# Side-chain replacements in a minibinder against a Trichinella FLYWCH-type domain-containing protein

The target is a FLYWCH-type domain-containing protein from Trichinella, possibly a single domain of it.

Target sequence: MAADLHLVLNNRNNYNLVYEGRVHLLRHTNFEDKQWVCQRVRSGCRGTVYTNLEVNTVLRTAPHAVTCTADDYILYKMEKKNTL

Starting minibinder sequence: SRLSEEEIRRYFERMRELYRQGGEENRRRLRRLFEELKRRAEEEQFSPAQQEIYNRLWSLGPQRALDELDREQQ

Predicted complex (target, then binder):
Amino acid sequence: MAADLHLVLNNRNNYNLVYEGRVHLLRHTNFEDKQWVCQRVRSGCRGTVYTNLEVNTVLRTAPHAVTCTADDYILYKMEKKNTL
Amino acid sequence: SRLSEEEIRRYFERMRELYRQGGEENRRRLRRLFEELKRRAEEEQFSPAQQEIYNRLWSLGPQRALDELDREQQ
């Protein structure tokens, strides 16, 4: 089953990764994988997603903080904001 | 010479081809191209607009990066 990965442009015209209701920022790209860290990393969330270079496969993950609540409507909110 | 958008496109085209072919030899070639592009981009003095484009391409895999370049040409 393919992972439900979404790359979405942010306010700075960079791509962020949306996975399982949370936004992740690209921290590192090397030949083996891409490391995407939770947007709330500075608030203490250590959620992390490792993907392949094409960003169509999840290789491994680290859990988000208990306080980092998934938002099932995150893609809808981001799309509506860009339209306005 | 400078790293133009056309040269960047050629790198991603070759990377996509090698990625799809697979195999140990092609993976070594792919690694070489990946590292070469990364090094050249780091040495290039991009304008702010060019840097923004490059950063977006680097967030994408080879196929999506090529699609992004097509959008930029319009």

Every structure and binding outcome here comes from computational prediction, not from measurement.

## Round 1: Gln63→Asp

Replacing binder Gln63 with aspartate is expected to reduce affinity sharply. Gln63, in helix 4, makes a backbone hydrogen bond to target Glu54, whereas the variant cannot be placed reliably on the target. Repulsion between neighboring carboxylates is a plausible cause. The starting sequence remains the working design, on which the next replacement is made.

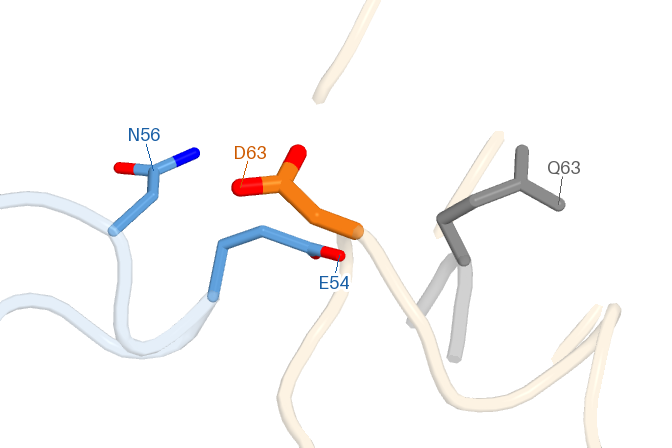
Gln63→Asp laid onto the earlier design's pose, with the old side chain gray, the new one orange, and target Glu54 and Asn56 blue. Throughout, dashed lines are the polar contacts of just the one model drawn; the discussion ignores those that don't recur across predictions.

## Round 2: Arg71→Lys

With Arg71→Lys in helix 4, computed binding goes up. Both side chains are positively charged, and each only grazes target Tyr15, so the contacts do not explain the gain. Lys71 enters the working design.

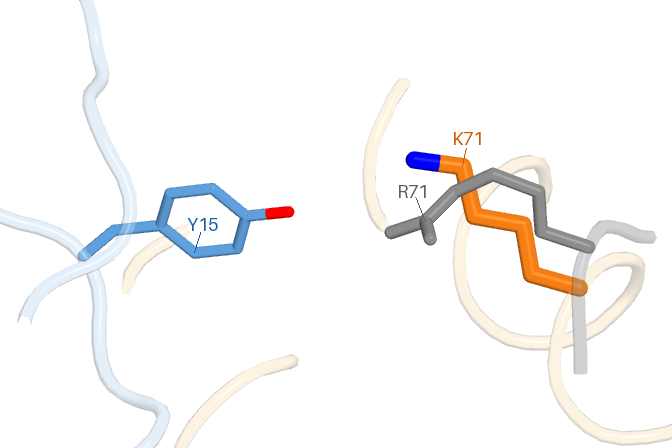
Arg71→Lys beside target Tyr15.

## Round 3: Ser59→Asn

Computed binding goes down steeply with Ser59→Asn in helix 3. Serine lightly brushes target Leu7, Tyr15, Leu26, Lys34, Trp36 and Val55. Asparagine hydrogen-bonds to target Asn14 and the Tyr15 backbone, and presses against Tyr15 and Leu26. Despite these new contacts, the larger side chain may disturb how the helix sits against the target's strands. Ser59 stays.

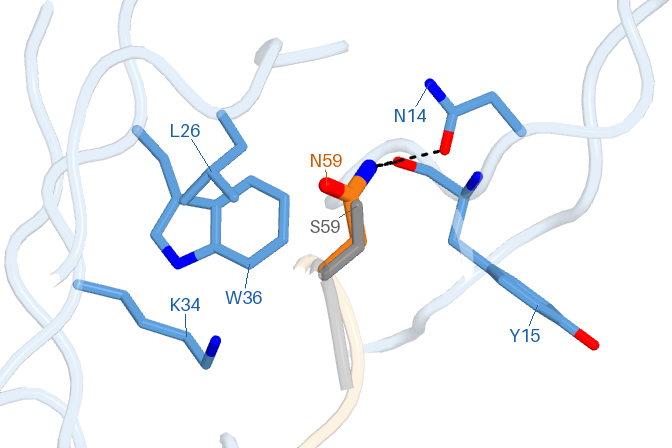
Ser59→Asn among target Asn14, Tyr15, Leu26, Lys34 and Trp36.

## Round 4: Glu52→Asp

Glu52→Asp, also in helix 3, is expected to reduce affinity. A faint contact with target Asn13 gives way to an equally faint one with Asn14, which explains little. Aspartate holds the same charge closer to the backbone, which may suit this site less well. The working design keeps glutamate.

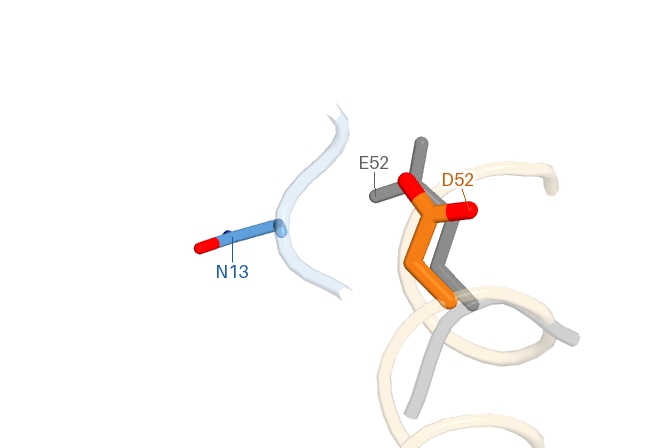
Glu52→Asp near target Asn13.

## Round 5: Arg56→His

A large drop in computed binding follows Arg56→His, and the replacement is discarded. From helix 3, arginine lies against target Asn13, Asn14 and Tyr15, while the histidine variant has no dependable bound arrangement. A short, mostly neutral ring probably cannot cover the surface that the long, flexible arginine reaches.

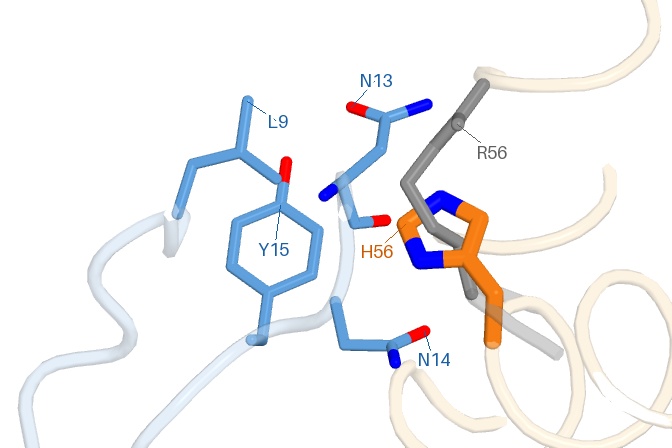
Arg56→His with target Leu9, Asn13, Asn14 and Tyr15.

## Round 6: Phe34→Glu and Asn55→Met

Together, Phe34→Glu and Asn55→Met are expected to reduce affinity greatly. Binder Phe34 in helix 2 rests on target Thr29, Asn30 and Phe31, while binder Asn55 in helix 3 only skims target Asn14. The variant's position on the target is uncertain. Exchanging a packed aromatic ring for a charge seems the likelier problem, but the two effects are not separated. Neither replacement is kept.

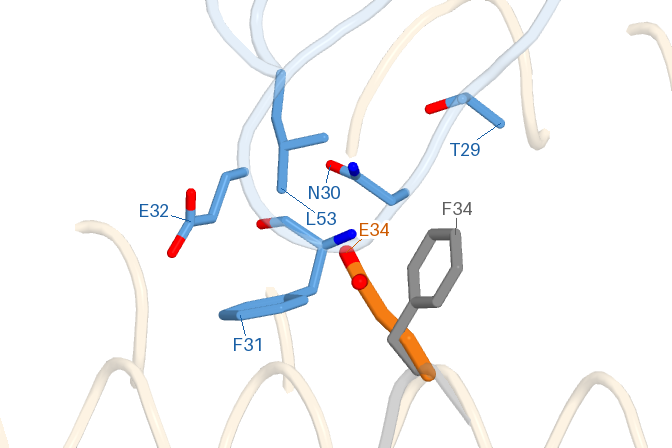
Phe34→Glu laid onto the earlier design's pose, with target Thr29, Asn30, Phe31, Glu32 and Leu53.

## Round 7: Gln63→Ser

Gln63→Ser is expected to enhance affinity. Serine preserves the backbone hydrogen bond to target Glu54 and adds one from its hydroxyl, although binder Leu60 loses its backbone bond to target Lys34. The contrast with aspartate suggests that this acidic target residue favors a neutral hydrogen-bond donor as its neighbor. Ser63 joins the working design.

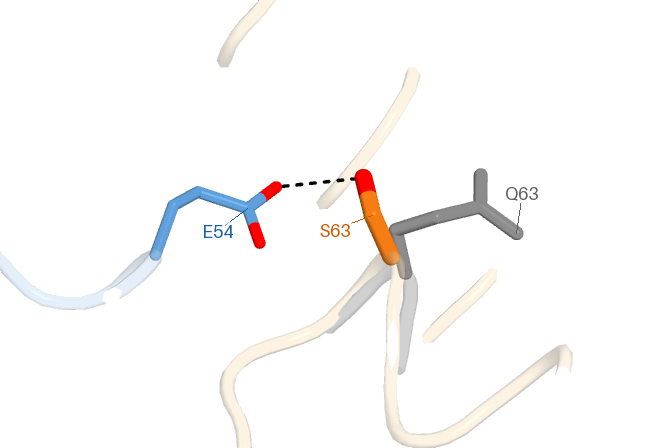
Gln63→Ser beside target Glu54.

## Round 8: Pro62→Arg

Computed binding falls sharply with Pro62→Arg. Proline, at the start of helix 4, sits against target Glu54, and the arginine variant yields no trustworthy docking arrangement. Proline's ring restricts the backbone and may hold this turn in a shape that fits the target, something a flexible arginine would do poorly. Pro62 is retained.

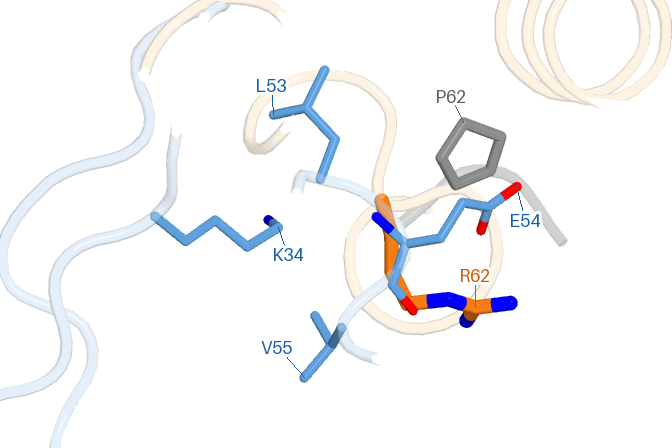
Pro62→Arg laid onto the earlier design's pose, with target Lys34, Leu53, Glu54 and Val55.

## Round 9: Glu52→Asn

Glu52→Asn leaves computed binding essentially unchanged. In the current working design, glutamate hydrogen-bonds to target Asn13, whereas asparagine only brushes target Asn13 and Asn14. Neither that bond nor the negative charge appears essential. The replacement is not adopted in this round.

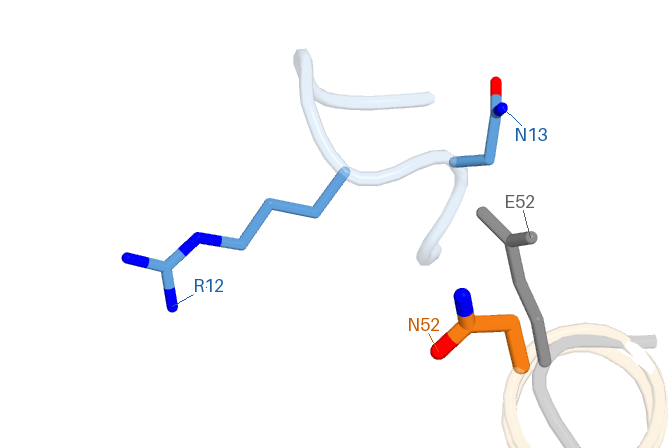
Glu52→Asn near target Arg12 and Asn13.

## Round 10: Glu52→Asn and Trp58→Met

When Glu52→Asn is paired with Trp58→Met, computed binding goes up. Binder position 52 trades its hydrogen bond to target Asn13 for bonds to target Asn14 and the Arg12 backbone. Further along helix 3, methionine keeps the backbone bond to target Lys34 but gives up tryptophan's packing against Thr29. Binder Arg56 also gains contact with target Leu9.

Since asparagine alone makes little difference, methionine matters in this combination, though it is untested by itself. Its slimmer side chain may let the helix settle more favorably. Both replacements enter the working design.

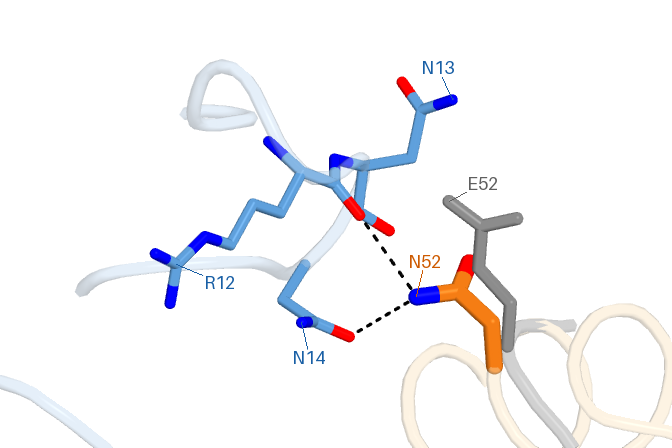
Glu52→Asn with target Arg12, Asn13 and Asn14.

## Round 11: Phe34→His and Lys38→Gln

Predicted affinity holds steady with Phe34→His and Lys38→Gln, both in helix 2. Histidine covers target Thr29, Asn30 and Phe31 as phenylalanine does, while glutamine loses lysine's hydrogen bond to the Thr29 backbone. Binder Arg56 loses its contact with target Leu9 and its bond to the Asn13 backbone. Another flat ring seems acceptable at position 34, at least in this pairing. Neither replacement is carried forward.

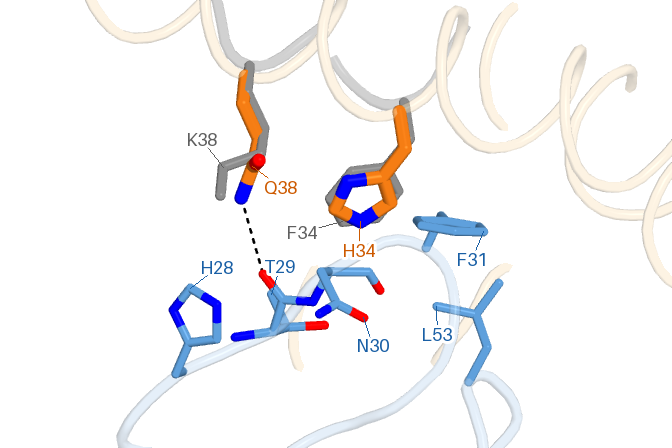
Phe34→His and Lys38→Gln with target His28, Thr29, Asn30, Phe31 and Leu53.

## Round 12: Lys38→Tyr

Lys38→Tyr is expected to leave affinity about the same. The bond to the target Thr29 backbone disappears, and tyrosine finds no lasting partner. Elsewhere, binder Asn52 gains a bond to the target Asn13 backbone, and binder Arg56 leaves target Leu9. As in the previous round, lysine's hydrogen bond looks dispensable. The working design is unchanged.

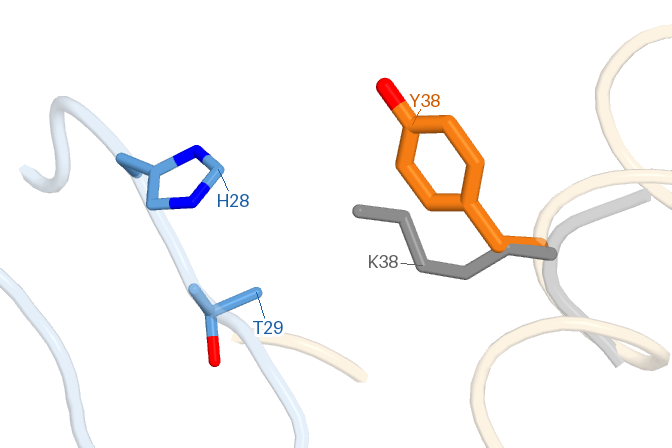
Lys38→Tyr near target His28 and Thr29.

## Round 13: Phe34→Asn

With Phe34→Asn, computed binding goes down. Asparagine still meets target Asn30 and Phe31 but no longer packs against Thr29. Phenylalanine and histidine both span this whole patch, suggesting that the breadth of an aromatic ring matters here. Phe34 stays.

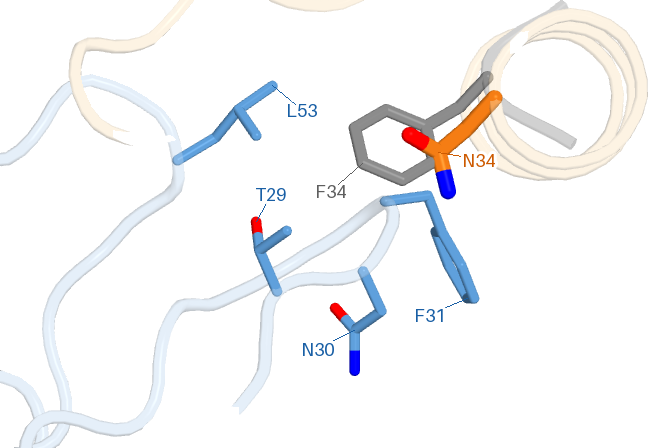
Phe34→Asn with target Thr29, Asn30, Phe31 and Leu53.

## Round 14: Glu68→Leu

Computed binding hardly moves with Glu68→Leu in helix 4. Glutamate hydrogen-bonds to target Tyr15, whereas leucine has no persistent target contact. Meanwhile, binder Asn52 gains packing against target Asn13 and a bond to its backbone. The Tyr15 bond may contribute little, or these gains may offset its loss. The working design retains Glu68.

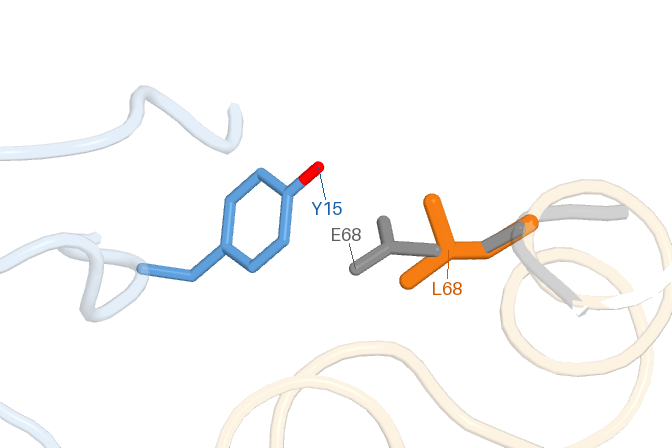
Glu68→Leu beside target Tyr15.

## Round 15: Leu30→Lys

Leu30→Lys in helix 2 is expected to reduce affinity substantially. Lysine maintains leucine's packing against target Phe31 and adds a hydrogen bond to its backbone, and binder Arg27 also comes to rest on Phe31. However, binder Tyr19 in helix 1 loses its bond to target Asn52 and its packing against target Leu53 and Glu54. A charge at this hydrophobic contact may shift the binder enough to dislodge Tyr19. Leu30 is kept.

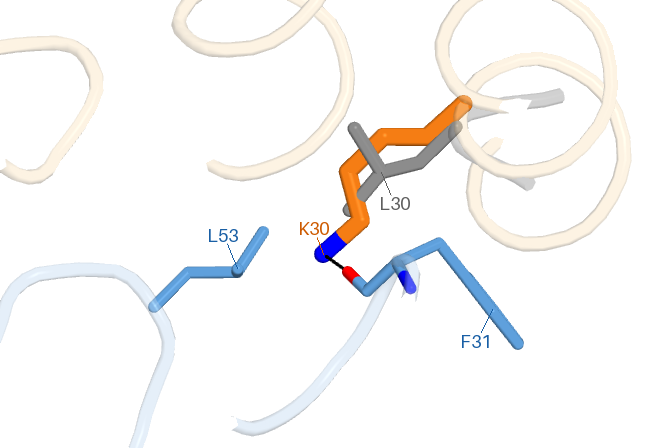
Leu30→Lys with target Phe31 and Leu53.

## Round 16: Asn52→Glu and Arg64→Glu

Combining Asn52→Glu with Arg64→Glu sends computed binding far down. Binder position 52 exchanges its bonds to target Arg12 and Asn14 for packing against Asn13. In helix 4, Arg64 lies on target Leu7 and bonds to the backbone of Glu54 and Val55, while glutamate scarcely reaches Glu54. Binder Ser63 loses its bonds to target Glu54, although binder Leu60 regains its backbone bond to target Lys34.

Charge reversal beside Glu54 is a plausible cause, echoing aspartate at position 63, but it is not tested alone. Both replacements are dropped.

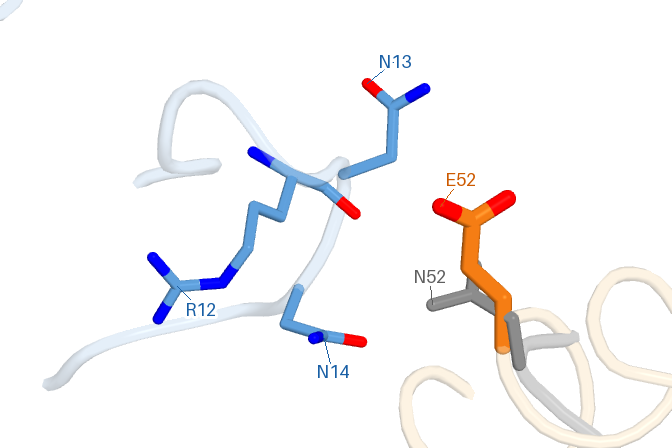
Asn52→Glu with target Arg12, Asn13 and Asn14.

## Round 17: Pro62→Arg

Made in the working design that now carries Asn52 and Met58, Pro62→Arg is again expected to reduce affinity greatly. Proline here contacts target Leu53 as well as Glu54, and the variant cannot be positioned with confidence. The same result in two backgrounds strengthens the case for a compact, rigid residue. Pro62 remains.

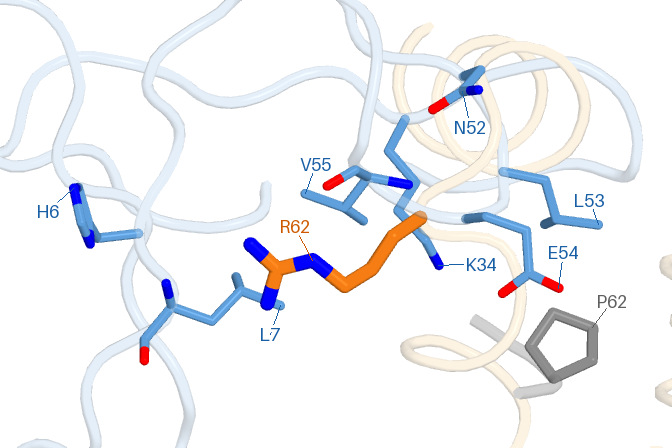
Pro62→Arg laid onto the earlier design's pose, with target residues including Lys34, Leu53, Glu54 and Val55.

## Round 18: Glu68→Gly

Computed binding goes down steeply with Glu68→Gly, which is not kept. The bond to target Tyr15 vanishes. Binder Tyr19 loses its contacts with target Asn52 and Leu53, binder Arg27 trades its salt bridge with target Glu32 for packing against Phe31, and binder Ser59 gains a backbone bond to target Lys34.

Leucine also removes the Tyr15 bond without a penalty, so that loss is an insufficient explanation. Glycine's flexibility more likely loosens helix 4 and alters how the binder sits.

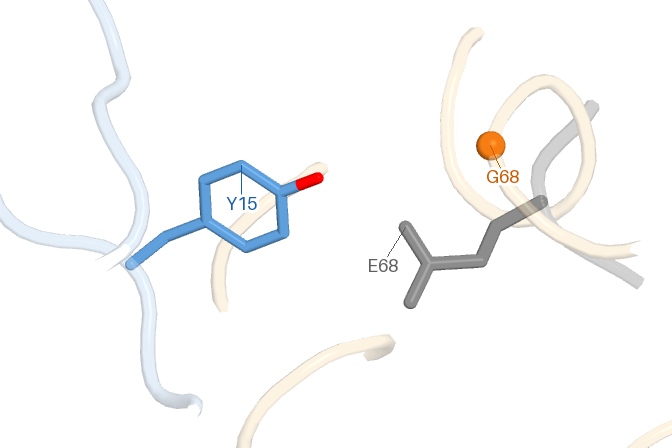
Glu68→Gly beside target Tyr15.

## The resulting design

The best design carries Glu52→Asn, Trp58→Met, Gln63→Ser and Arg71→Lys. Together they are expected to enhance affinity greatly over the start, and the interface is predicted with confidence.

Final sequence: SRLSEEEIRRYFERMRELYRQGGEENRRRLRRLFEELKRRAEEEQFSPAQQNIYNRLMSLGPSRALDELDKEQQ

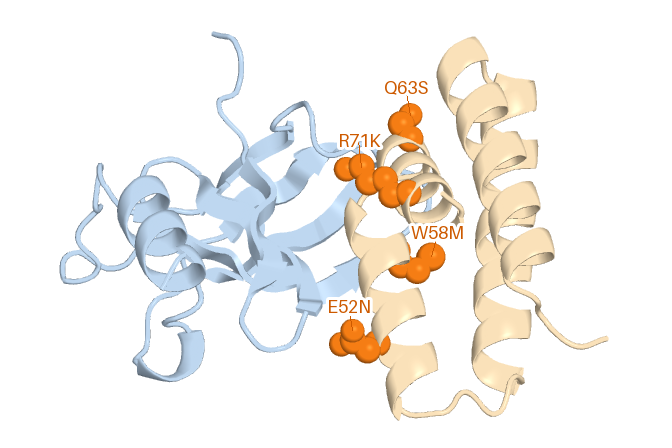
The whole final complex, with the target pale blue, the binder pale orange, and side chains that differ from the start as orange spheres.

## What this target wants from a binder

Around the target's Leu53–Val55 loop, the predictions favor a rigid proline at binder position 62, a small hydrogen-bond donor at 63 and probably arginine at 64. Binder Tyr19 also lies here, and both variants that disrupt its contacts fare poorly.

Against target Thr29–Glu32, they favor hydrophobic leucine at binder position 30 and an aromatic ring at 34. Binder Arg27 and Arg31 also contact this patch, though neither is tested by replacement.

Along helix 3, they favor Asn52 paired with Met58, a long arginine at 56 lying over target Tyr15, and a small serine at 59. Lysine is preferred to arginine at binder position 71 for unclear reasons, while the hydrogen bonds of binder Lys38 and Glu68 appear expendable.

The predictions disfavor acidic side chains beside target Glu54, lysine at binder position 30, aspartate at 52, added bulk at 59, arginine at 62 and glycine at 68. A new hydrogen bond seems to help only when the surrounding fit is preserved.